Mutating a nanobody against a Uma2 family endonuclease, round by round

The target is a Uma2 family endonuclease from the PVC group: MFRPALQNRFCEDNISRRRLRFLAYLAGVPITIELPDLETQTSFNLARWAEILADPRLATLPDRIETDRYGRIVMTPPPGFVHSDRQGRIIGLLNERLRDGNALPECPLSTADGVKAIDVAWLAKGRAEFRDRPLVLTSAPEICIEVLSPSNRTAELTEKRALYFDAGATEVWICNLDGTTSFFVAPDHQVSTSSLCATFPQIIP
The starting nanobody, with both chains numbered sequentially as shown: QVQLQESGGGLVQAGGSLRLSCAVSGISVSILDMYWYRQAPGKQRELVAIIFDSGFPLYADSAKGRFTISRDNTKNTVYLQMDNLKPEDTAVYYCNARKGRANYWGQGTQVTVSS

This is the structural model for those sequences.
Amino acid sequence: MFRPALQNRFCEDNISRRRLRFLAYLAGVPITIELPDLETQTSFNLARWAEILADPRLATLPDRIETDRYGRIVMTPPPGFVHSDRQGRIIGLLNERLRDGNALPECPLSTADGVKAIDVAWLAKGRAEFRDRPLVLTSAPEICIEVLSPSNRTAELTEKRALYFDAGATEVWICNLDGTTSFFVAPDHQVSTSSLCATFPQIIP
Amino acid sequence: QVQLQESGGGLVQAGGSLRLSCAVSGISVSILDMYWYRQAPGKQRELVAIIFDSGFPLYADSAKGRFTISRDNTKNTVYLQMDNLKPEDTAVYYCNARKGRANYWGQGTQVTVSS
Repeated sequence: MFRPALQNRFCEDNISRRRLRFLAYLAGVPITIELPDLETQTSFNLARWAEILADPRLATLPDRIETDRYGRIVMTPPPGFVHSDRQGRIIGLLNERLRDGNALPECPLSTADGVKAIDVAWLAKGRAEFRDRPLVLTSAPEICIEVLSPSNRTAELTEKRALYFDAGATEVWICNLDGTTSFFVAPDHQVSTSSLCATFPQIIP
Repeated sequence: QVQLQESGGGLVQAGGSLRLSCAVSGISVSILDMYWYRQAPGKQRELVAIIFDSGFPLYADSAKGRFTISRDNTKNTVYLQMDNLKPEDTAVYYCNARKGRANYWGQGTQVTVSS
């Protein structure tokens, strides 16, 4: 089987741009490949996630499961105490300070690269998901939060931020290893405070 | 072809009011999540308010109690009523429409609040 080689740099150069193009090679000949739109990927992700949830062999595993854009299973180890403690503290703080919604852990989200599990999500009240109770969200929560563990890599975090914003997140936060919070309003655009929760503590113990 | 057109900006004295409009064409506003952002000179763009397709509003902390987002499905338009304006509200205000991954921006309208 032959695979094209990817020699492309993805660039986001305006707010409206939704499509990426990249240069690839097939048998040494350059070709341009457009990525499928999210709606098509969303339908695939939903069907694949339903298969995964119904598979009894996967139900016995302790690992957290995500998928990639091709529906391949990506497993991650269970969290350590510090990660879980910070998740819980963040959820408590969000629910105390943001009464117009609900915070929850381990929120499944359909993205351009499969289904990802958001460490902590905050969803505004009035979202149809609270009525419809879907297996996976198809548009990002208003706040998506990743809680770092020592095993996390910088490239993985950068990629997840981009995926969450592509899926419609208003803010993406990173709870760093030292307990500080980094706030983002775009994949590469960090801000000093959250517009939705300006009083959120800078440090989570 | 989806287009957003902001209007209603201008110069106003502190304590005054303005109503911004975002007229949407090419898609029904009733199926969109509609956002207002603002950007002051030398500052980062920041969220002001959201109105979800359900009609539920959400406000940034800086807007609570002073600003009201609303929607008129008959006119296919979203509004931002801004009351008790302060000089720090001076910015270019942008409307933004989202449906799933689809993301549309207006050109912005200037609001200037004089002391």

Every structure and every effect on binding described here is computed by a model judging the interface, and none is measured.

1. What happens when Y35I in CDR1, F52V and S54A in CDR2, and A102G in CDR3 are made together? Tyr35 lightly touches the target's Gly168 and Thr170, Phe52 packs against its Ala124 and Glu142, Ser54 hydrogen-bonds to the backbone of its Gly126, and Ala102 has no lasting contact. The set is expected to reduce affinity greatly, so the best design so far is unchanged. The model finds no placement it trusts. One likely factor is that alanine's side chain cannot make serine's hydrogen bond.

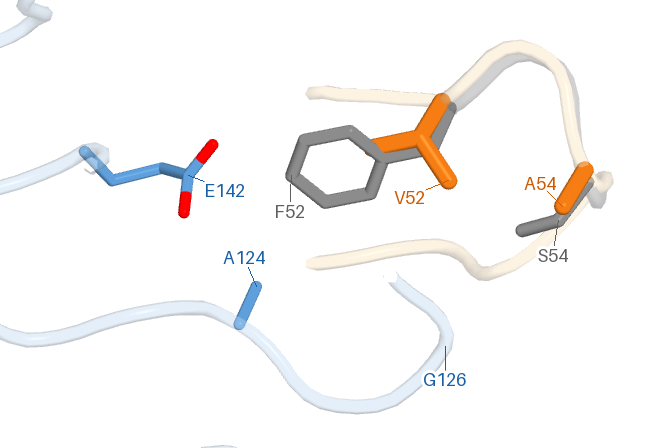
S54A and F52V, old side chains gray and new ones orange, laid onto the earlier pose beside target residues Ala124, Gly126 and Glu142 in blue. Each close-up shows one of several predicted models, with close polar atoms joined by dashes; the text goes by what most predictions agree on, which may be fewer bonds.

2. Can Y59W in CDR2 and G100N in CDR3 add useful contact? Tyr59 only grazes the target's Leu196, and Gly100 only grazes its Ala167. The pair is less likely to bind, by the model, and is not kept. Trp59 still grazes Leu196, while Asn100 lightly touches Thr138, Ser139 and Ala167. Elsewhere, Phe52 now packs on the target's Arg127 and the binder's Tyr104 on its Ile15. These contacts do not explain the loss.

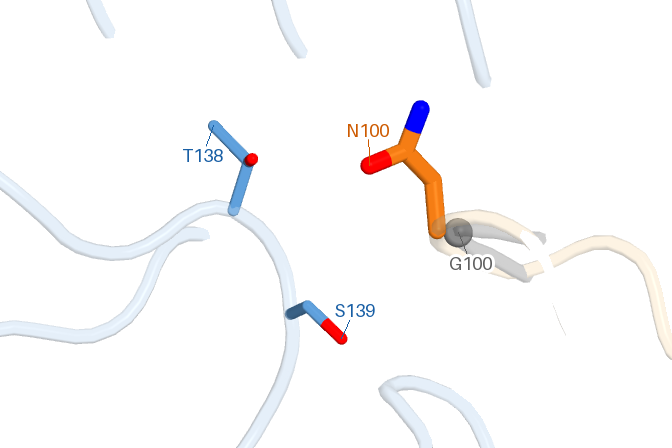
G100N beside target residues Thr138 and Ser139.

3. How does the nanobody respond to F52G and Y59R in CDR2 with G100A and R101L in CDR3? Phe52 packs on the target's Ala124 and Glu142, while Tyr59 and Gly100 make only slight contact with Leu196 and Ala167. Arg101 packs on Leu38 and Asp166 and forms a salt bridge with that aspartate. The result is a large predicted loss, with no reliable pose, and the mutations are dropped. A probable contributor is leucine's lack of charge, which rules out the salt bridge.

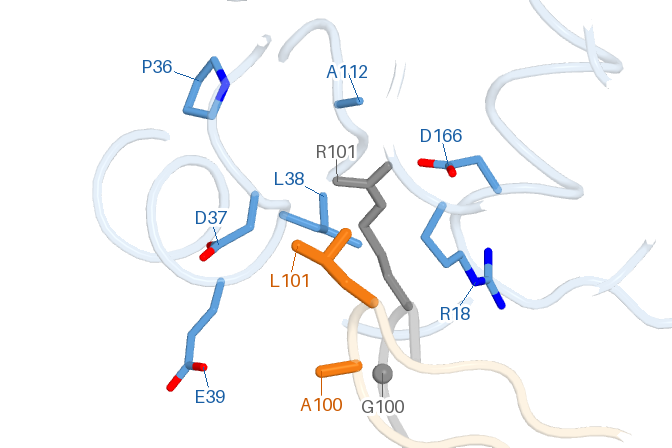
R101L and G100A laid onto the earlier pose, with target residues including Leu38, Glu39, Ala112 and Asp166.

4. What if three CDR2 side chains change at once, through F52K, F56D and L58W, along with N103Q in CDR3? Phe52 lies on the target's Ala124 and Glu142, Phe56 on Asp100, Lys125 and Gly126, and Leu58 on Trp122 and Leu196; Asn103 just brushes Ile15 and Ser16. By the model, this version is far less likely to bind, and the best design so far stands. No dependable pose emerges. Putting charged groups where two phenylalanines pack probably costs nonpolar contact.

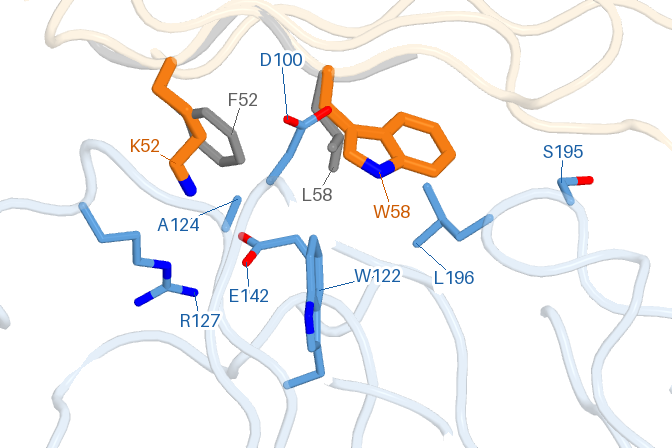
L58W and F52K laid onto the earlier pose, with target residues including Trp122, Ala124, Glu142 and Leu196.

5. Are gentler CDR2 changes, F56N and L58I, tolerated? Phe56 packs on the target's Asp100, Lys125 and Gly126, and Leu58 on its Trp122 and Leu196. The pair is expected to reduce affinity sharply, and neither mutation is carried forward. Again the model cannot place the binder with confidence. Isoleucine is as greasy as leucine, so the plainer suspect is asparagine, which is polar and has no aromatic ring, but the two are not separated.

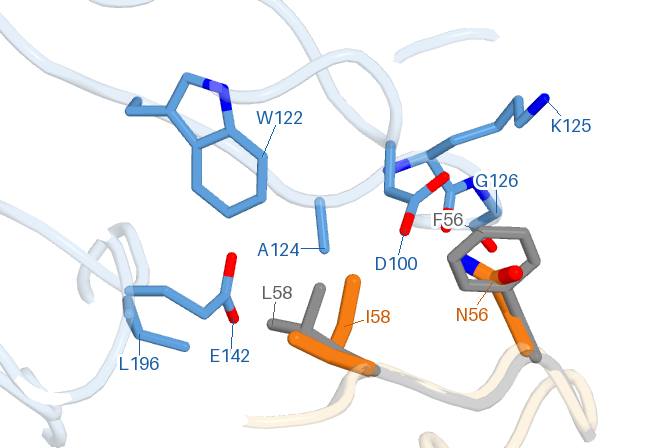
L58I and F56N laid onto the earlier pose, with target residues including Asp100, Trp122, Lys125 and Leu196.

6. What do L58K in CDR2 and R101D in CDR3 do to the charge at the interface? Leu58 packs on the target's Trp122 and Leu196, while Arg101 packs on Leu38 and pairs its charge with Asp166. A large predicted loss follows, and the round is discarded. The binding mode is no longer resolved. Asp101 would bring a negative charge toward the target's negative Asp166, so repulsion is a reasonable inference.

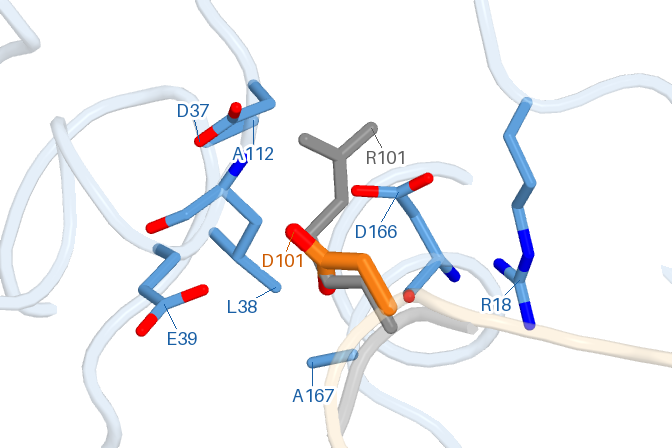
R101D laid onto the earlier pose, with target residues including Leu38, Glu39, Ala112 and Asp166.

7. Will F56Y in CDR2, which keeps an aromatic ring, work beside R98I in CDR3? Phe56 packs on the target's Asp100, Lys125 and Gly126; Arg98 hydrogen-bonds to the backbone of its Gly168. The combination is predicted to bind much more weakly, leaving the best design so far in place. No pose is trustworthy. Isoleucine's side chain cannot hydrogen-bond, which may matter, though the added hydroxyl at position 56 could also contribute.

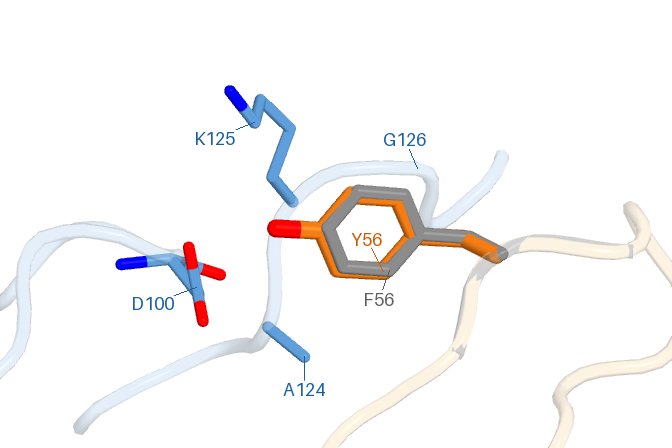
F56Y laid onto the earlier pose, with target residues Asp100, Ala124, Lys125 and Gly126.

8. What follows from Y35Q in CDR1, F56S in CDR2 and G100V in CDR3? Tyr35 lightly meets the target's Gly168 and Thr170, Phe56 packs on Asp100, Lys125 and Gly126, and Gly100 skims Ala167. The model expects affinity to fall steeply, so none of the three is retained. It offers no firm placement either. Serine is small and polar, and probably cannot replace the broad contact of a phenylalanine ring.

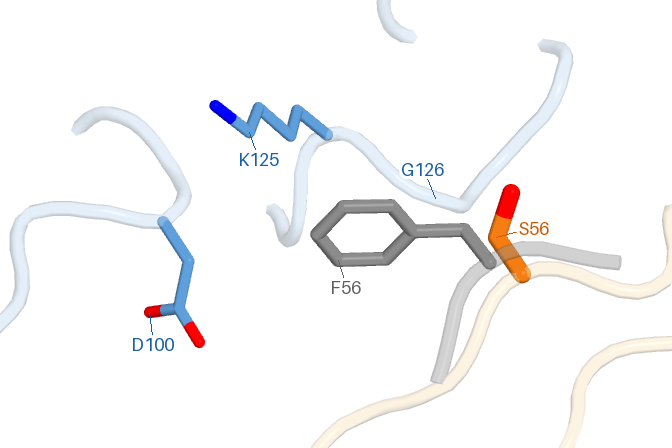
F56S beside target residues Asp100, Lys125 and Gly126.

9. Can larger side chains serve in S54H, in CDR2, and N103F, in CDR3? Ser54 hydrogen-bonds to the backbone of the target's Gly126, and Asn103 has faint contact with its Ile15 and Ser16. This pair brings a large predicted loss and goes no further. The interface cannot be modelled with certainty. Histidine can also hydrogen-bond, so chemistry alone does not settle the matter; the extra bulk at both positions may be poorly accommodated.

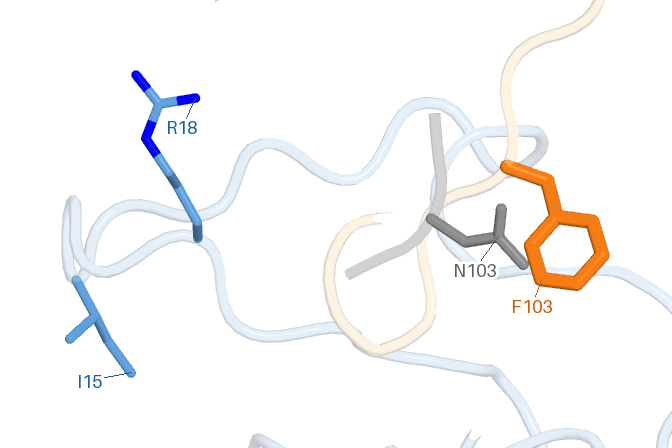
N103F beside target residues Ile15 and Arg18.

10. How does a strong shift toward negative charge fare, with F56E in CDR2 and R98W, A102E and N103D in CDR3? Phe56 packs on the target's Asp100, Lys125 and Gly126, Arg98 hydrogen-bonds to the backbone of Gly168, Ala102 has no steady partner, and Asn103 slightly touches Ile15 and Ser16. The set is far less likely to bind, by the model, and is rejected without a confident binding mode. Adding three acids and removing a base may, taken together, repel acidic target residues such as Asp166.

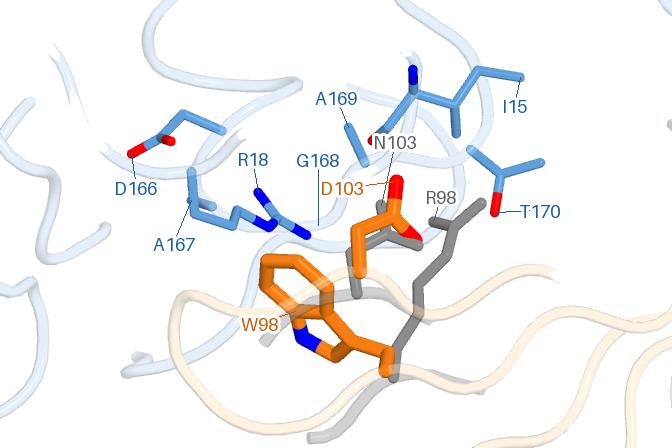
R98W and N103D laid onto the earlier pose, with target residues including Ile15, Arg18, Asp166 and Gly168.

11. What do Y35I and S54A do without the other mutations of the first round? Tyr35, in CDR1, touches the target's Gly168 and Thr170 lightly; Ser54, in CDR2, hydrogen-bonds to the backbone of Gly126. Affinity is again expected to drop heavily, and the best design so far remains. The pose is again unresolved. This pair is therefore enough for a large loss without F52V or A102G, and the missing serine hydrogen bond is a likely part of it.

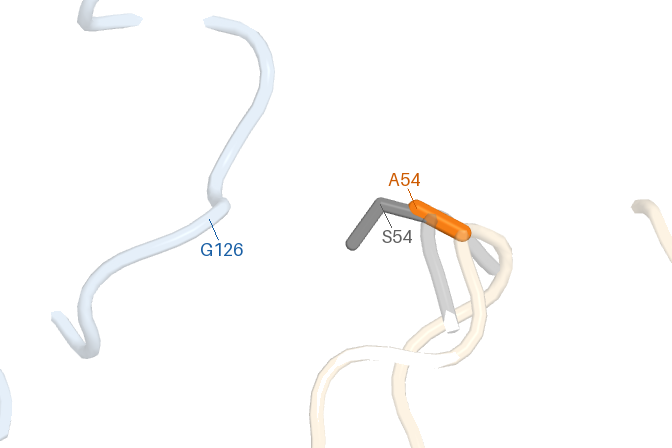
S54A laid onto the earlier pose, beside target residue Gly126.

12. What changes with F52Y in CDR2 and K99R and N103Q in CDR3? Phe52 packs on the target's Ala124 and Glu142, Lys99 has no lasting contact, and Asn103 barely meets Ile15 and Ser16. The trio is expected to enhance affinity, and all three mutations are carried forward. Tyr52 keeps the packing, extends it to Gly126 and Arg127, and hydrogen-bonds to Glu142. Arg99 still lacks a steady contact, Gln103 lightly touches Gly168, and the backbone of Gly100 hydrogen-bonds to Ser139. Tyrosine's ring plus hydroxyl plausibly helps, though the gain belongs to the set.

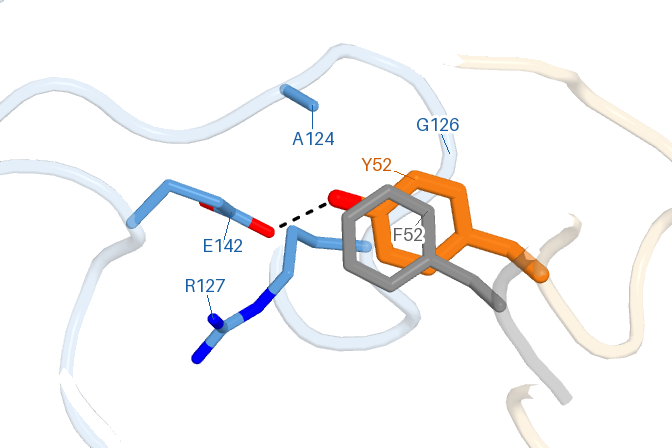
F52Y beside target residues Ala124, Gly126, Arg127 and Glu142.

13. Can Y52H and L58N, both in CDR2, improve on that? Tyr52 packs on the target's Ala124, Gly126, Arg127 and Glu142 and hydrogen-bonds to Glu142; Leu58 packs on Trp122 and Leu196. The answer is a large predicted loss, and both are dropped. The binder now sits differently: His52 packs on Thr170 and hydrogen-bonds to its backbone, while Asn58 packs on Val185 and hydrogen-bonds to Ser195 and the backbone of Thr170. New polar contacts probably do not repay the nonpolar packing given up at 58.

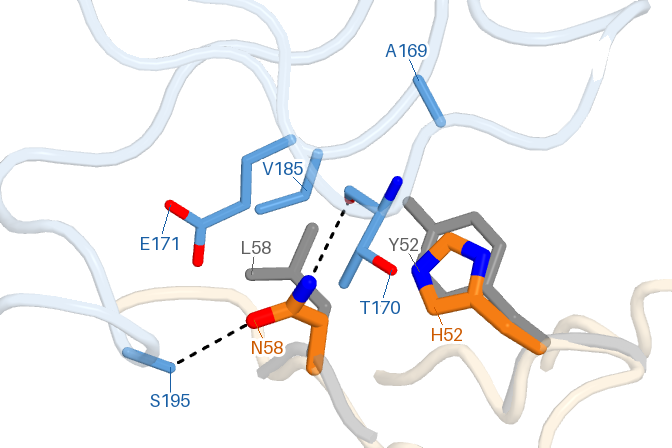
L58N and Y52H, with the old binder laid onto the new pose, and target residues including Thr170, Val185 and Ser195.

14. What of S28T and L32V in CDR1 with R98K and A102D in CDR3? Only Arg98 has a steady contact, a hydrogen bond to the backbone of the target's Gly168. The four together give a predicted gain and join the best design so far. Thr28 and Val32 still touch nothing steadily, and Lys98 packs on Gly168. Asp102 lies near the target's Glu39, a like charge that should not help. Elsewhere, Arg101 packs on Ala112 and Asp166, and Gln103 hydrogen-bonds to the backbone of Phe165. Those contacts may outweigh the unfavorable charge.

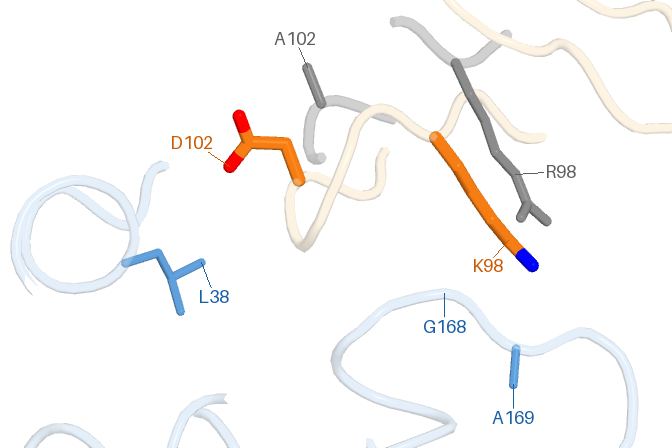
R98K and A102D beside target residues Leu38, Gly168 and Ala169.

15. Do I50S and P57T, both in CDR2, matter where contact is thin? Ile50 only brushes the target's Glu142 and Thr170, and Pro57 has no steady contact. By the model the new version is more likely to bind, and both mutations are kept. Neither Ser50 nor Thr57 holds a steady contact. Elsewhere, the binder's Glu46 gains a hydrogen bond to Ser195, while Tyr52 no longer packs on Gly126. The new bond may help, but the contacts do not show how the mutations bring it about.

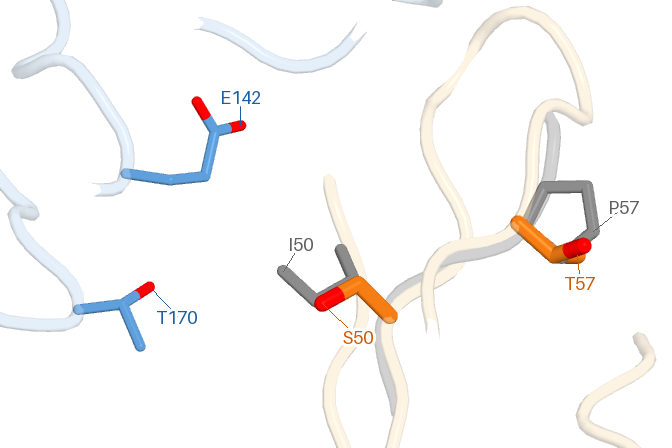
I50S and P57T beside target residues Glu142 and Thr170.

16. What if CDR3 takes K98R, R99K, D102A and Q103N? Lys98 packs on the target's Gly168, Arg99 grazes Ser139, Asp102 has no steady contact, and Gln103 hydrogen-bonds to the backbone of Phe165 and Asp166. The change is expected to reduce affinity greatly, and the best design so far is kept. Arg98 still packs on Gly168 and adds a hydrogen bond to the backbone of Asp166, and Lys99 still grazes Ser139, but Ala102 and Asn103 have no steady contact. Gln44 stops packing on Val191, and Glu46 loses its bond to Ser195. Asparagine is shorter than glutamine, which may explain the contact lost at 103.

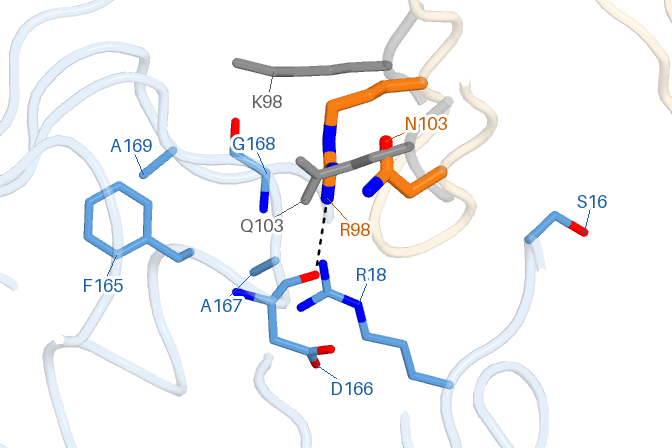
K98R and Q103N with target residues including Phe165, Asp166, Gly168 and Ala169.

The best design overall is the one that took in I50S and P57T, and its predicted advantage over the start is large: QVQLQESGGGLVQAGGSLRLSCAVSGITVSIVDMYWYRQAPGKQRELVASIYDSGFTLYADSAKGRFTISRDNTKNTVYLQMDNLKPEDTAVYYCNAKRGRDQYWGQGTQVTVSS

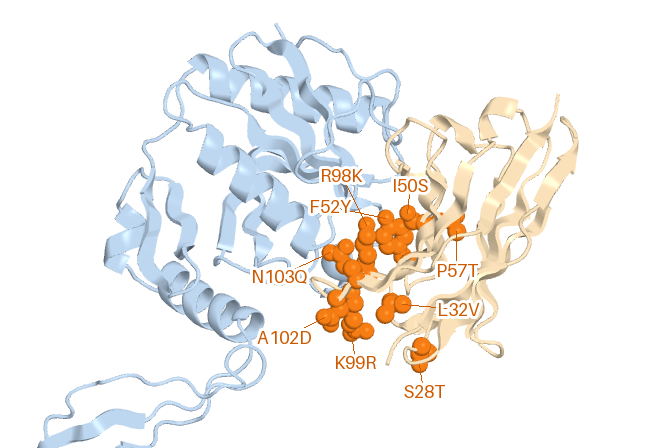
The whole final complex, target pale blue and binder pale orange, with side chains that differ from the start as orange spheres.

What does this target want from a binder? The predictions favor an aromatic residue at 52, best as tyrosine, over the target's Ala124 and Glu142; Val, Gly, Lys and His there all appear in losing sets. They favor keeping Ser54 for the backbone of Gly126, Phe56 against Asp100, Lys125 and Gly126, and Leu58 against Trp122 and Leu196. Every replacement tried at these three positions comes with a large predicted loss, even the mild F56Y and L58I, but always alongside other mutations.

In CDR3, Arg101 should stay basic to pair with Asp166, and neutral or acidic substitutes are best avoided. A basic residue suits 98, though lysine and arginine are not cleanly ranked. Gly100 is best left alone, since its backbone meets Ser139 and each side chain tried there sits in a losing set. Gln103 looks useful for the backbone of Phe165 and Asp166, but only in the later designs. Asp102 is tolerated in the final design despite nearby Glu39, with its own effect unknown.

The framework contributes too: Gln44 meets His189, Glu46 and Asp61 meet Ser195, and Leu47 packs on Thr170 and Leu196. None of these was mutated, so keeping them is a cautious choice rather than a tested one.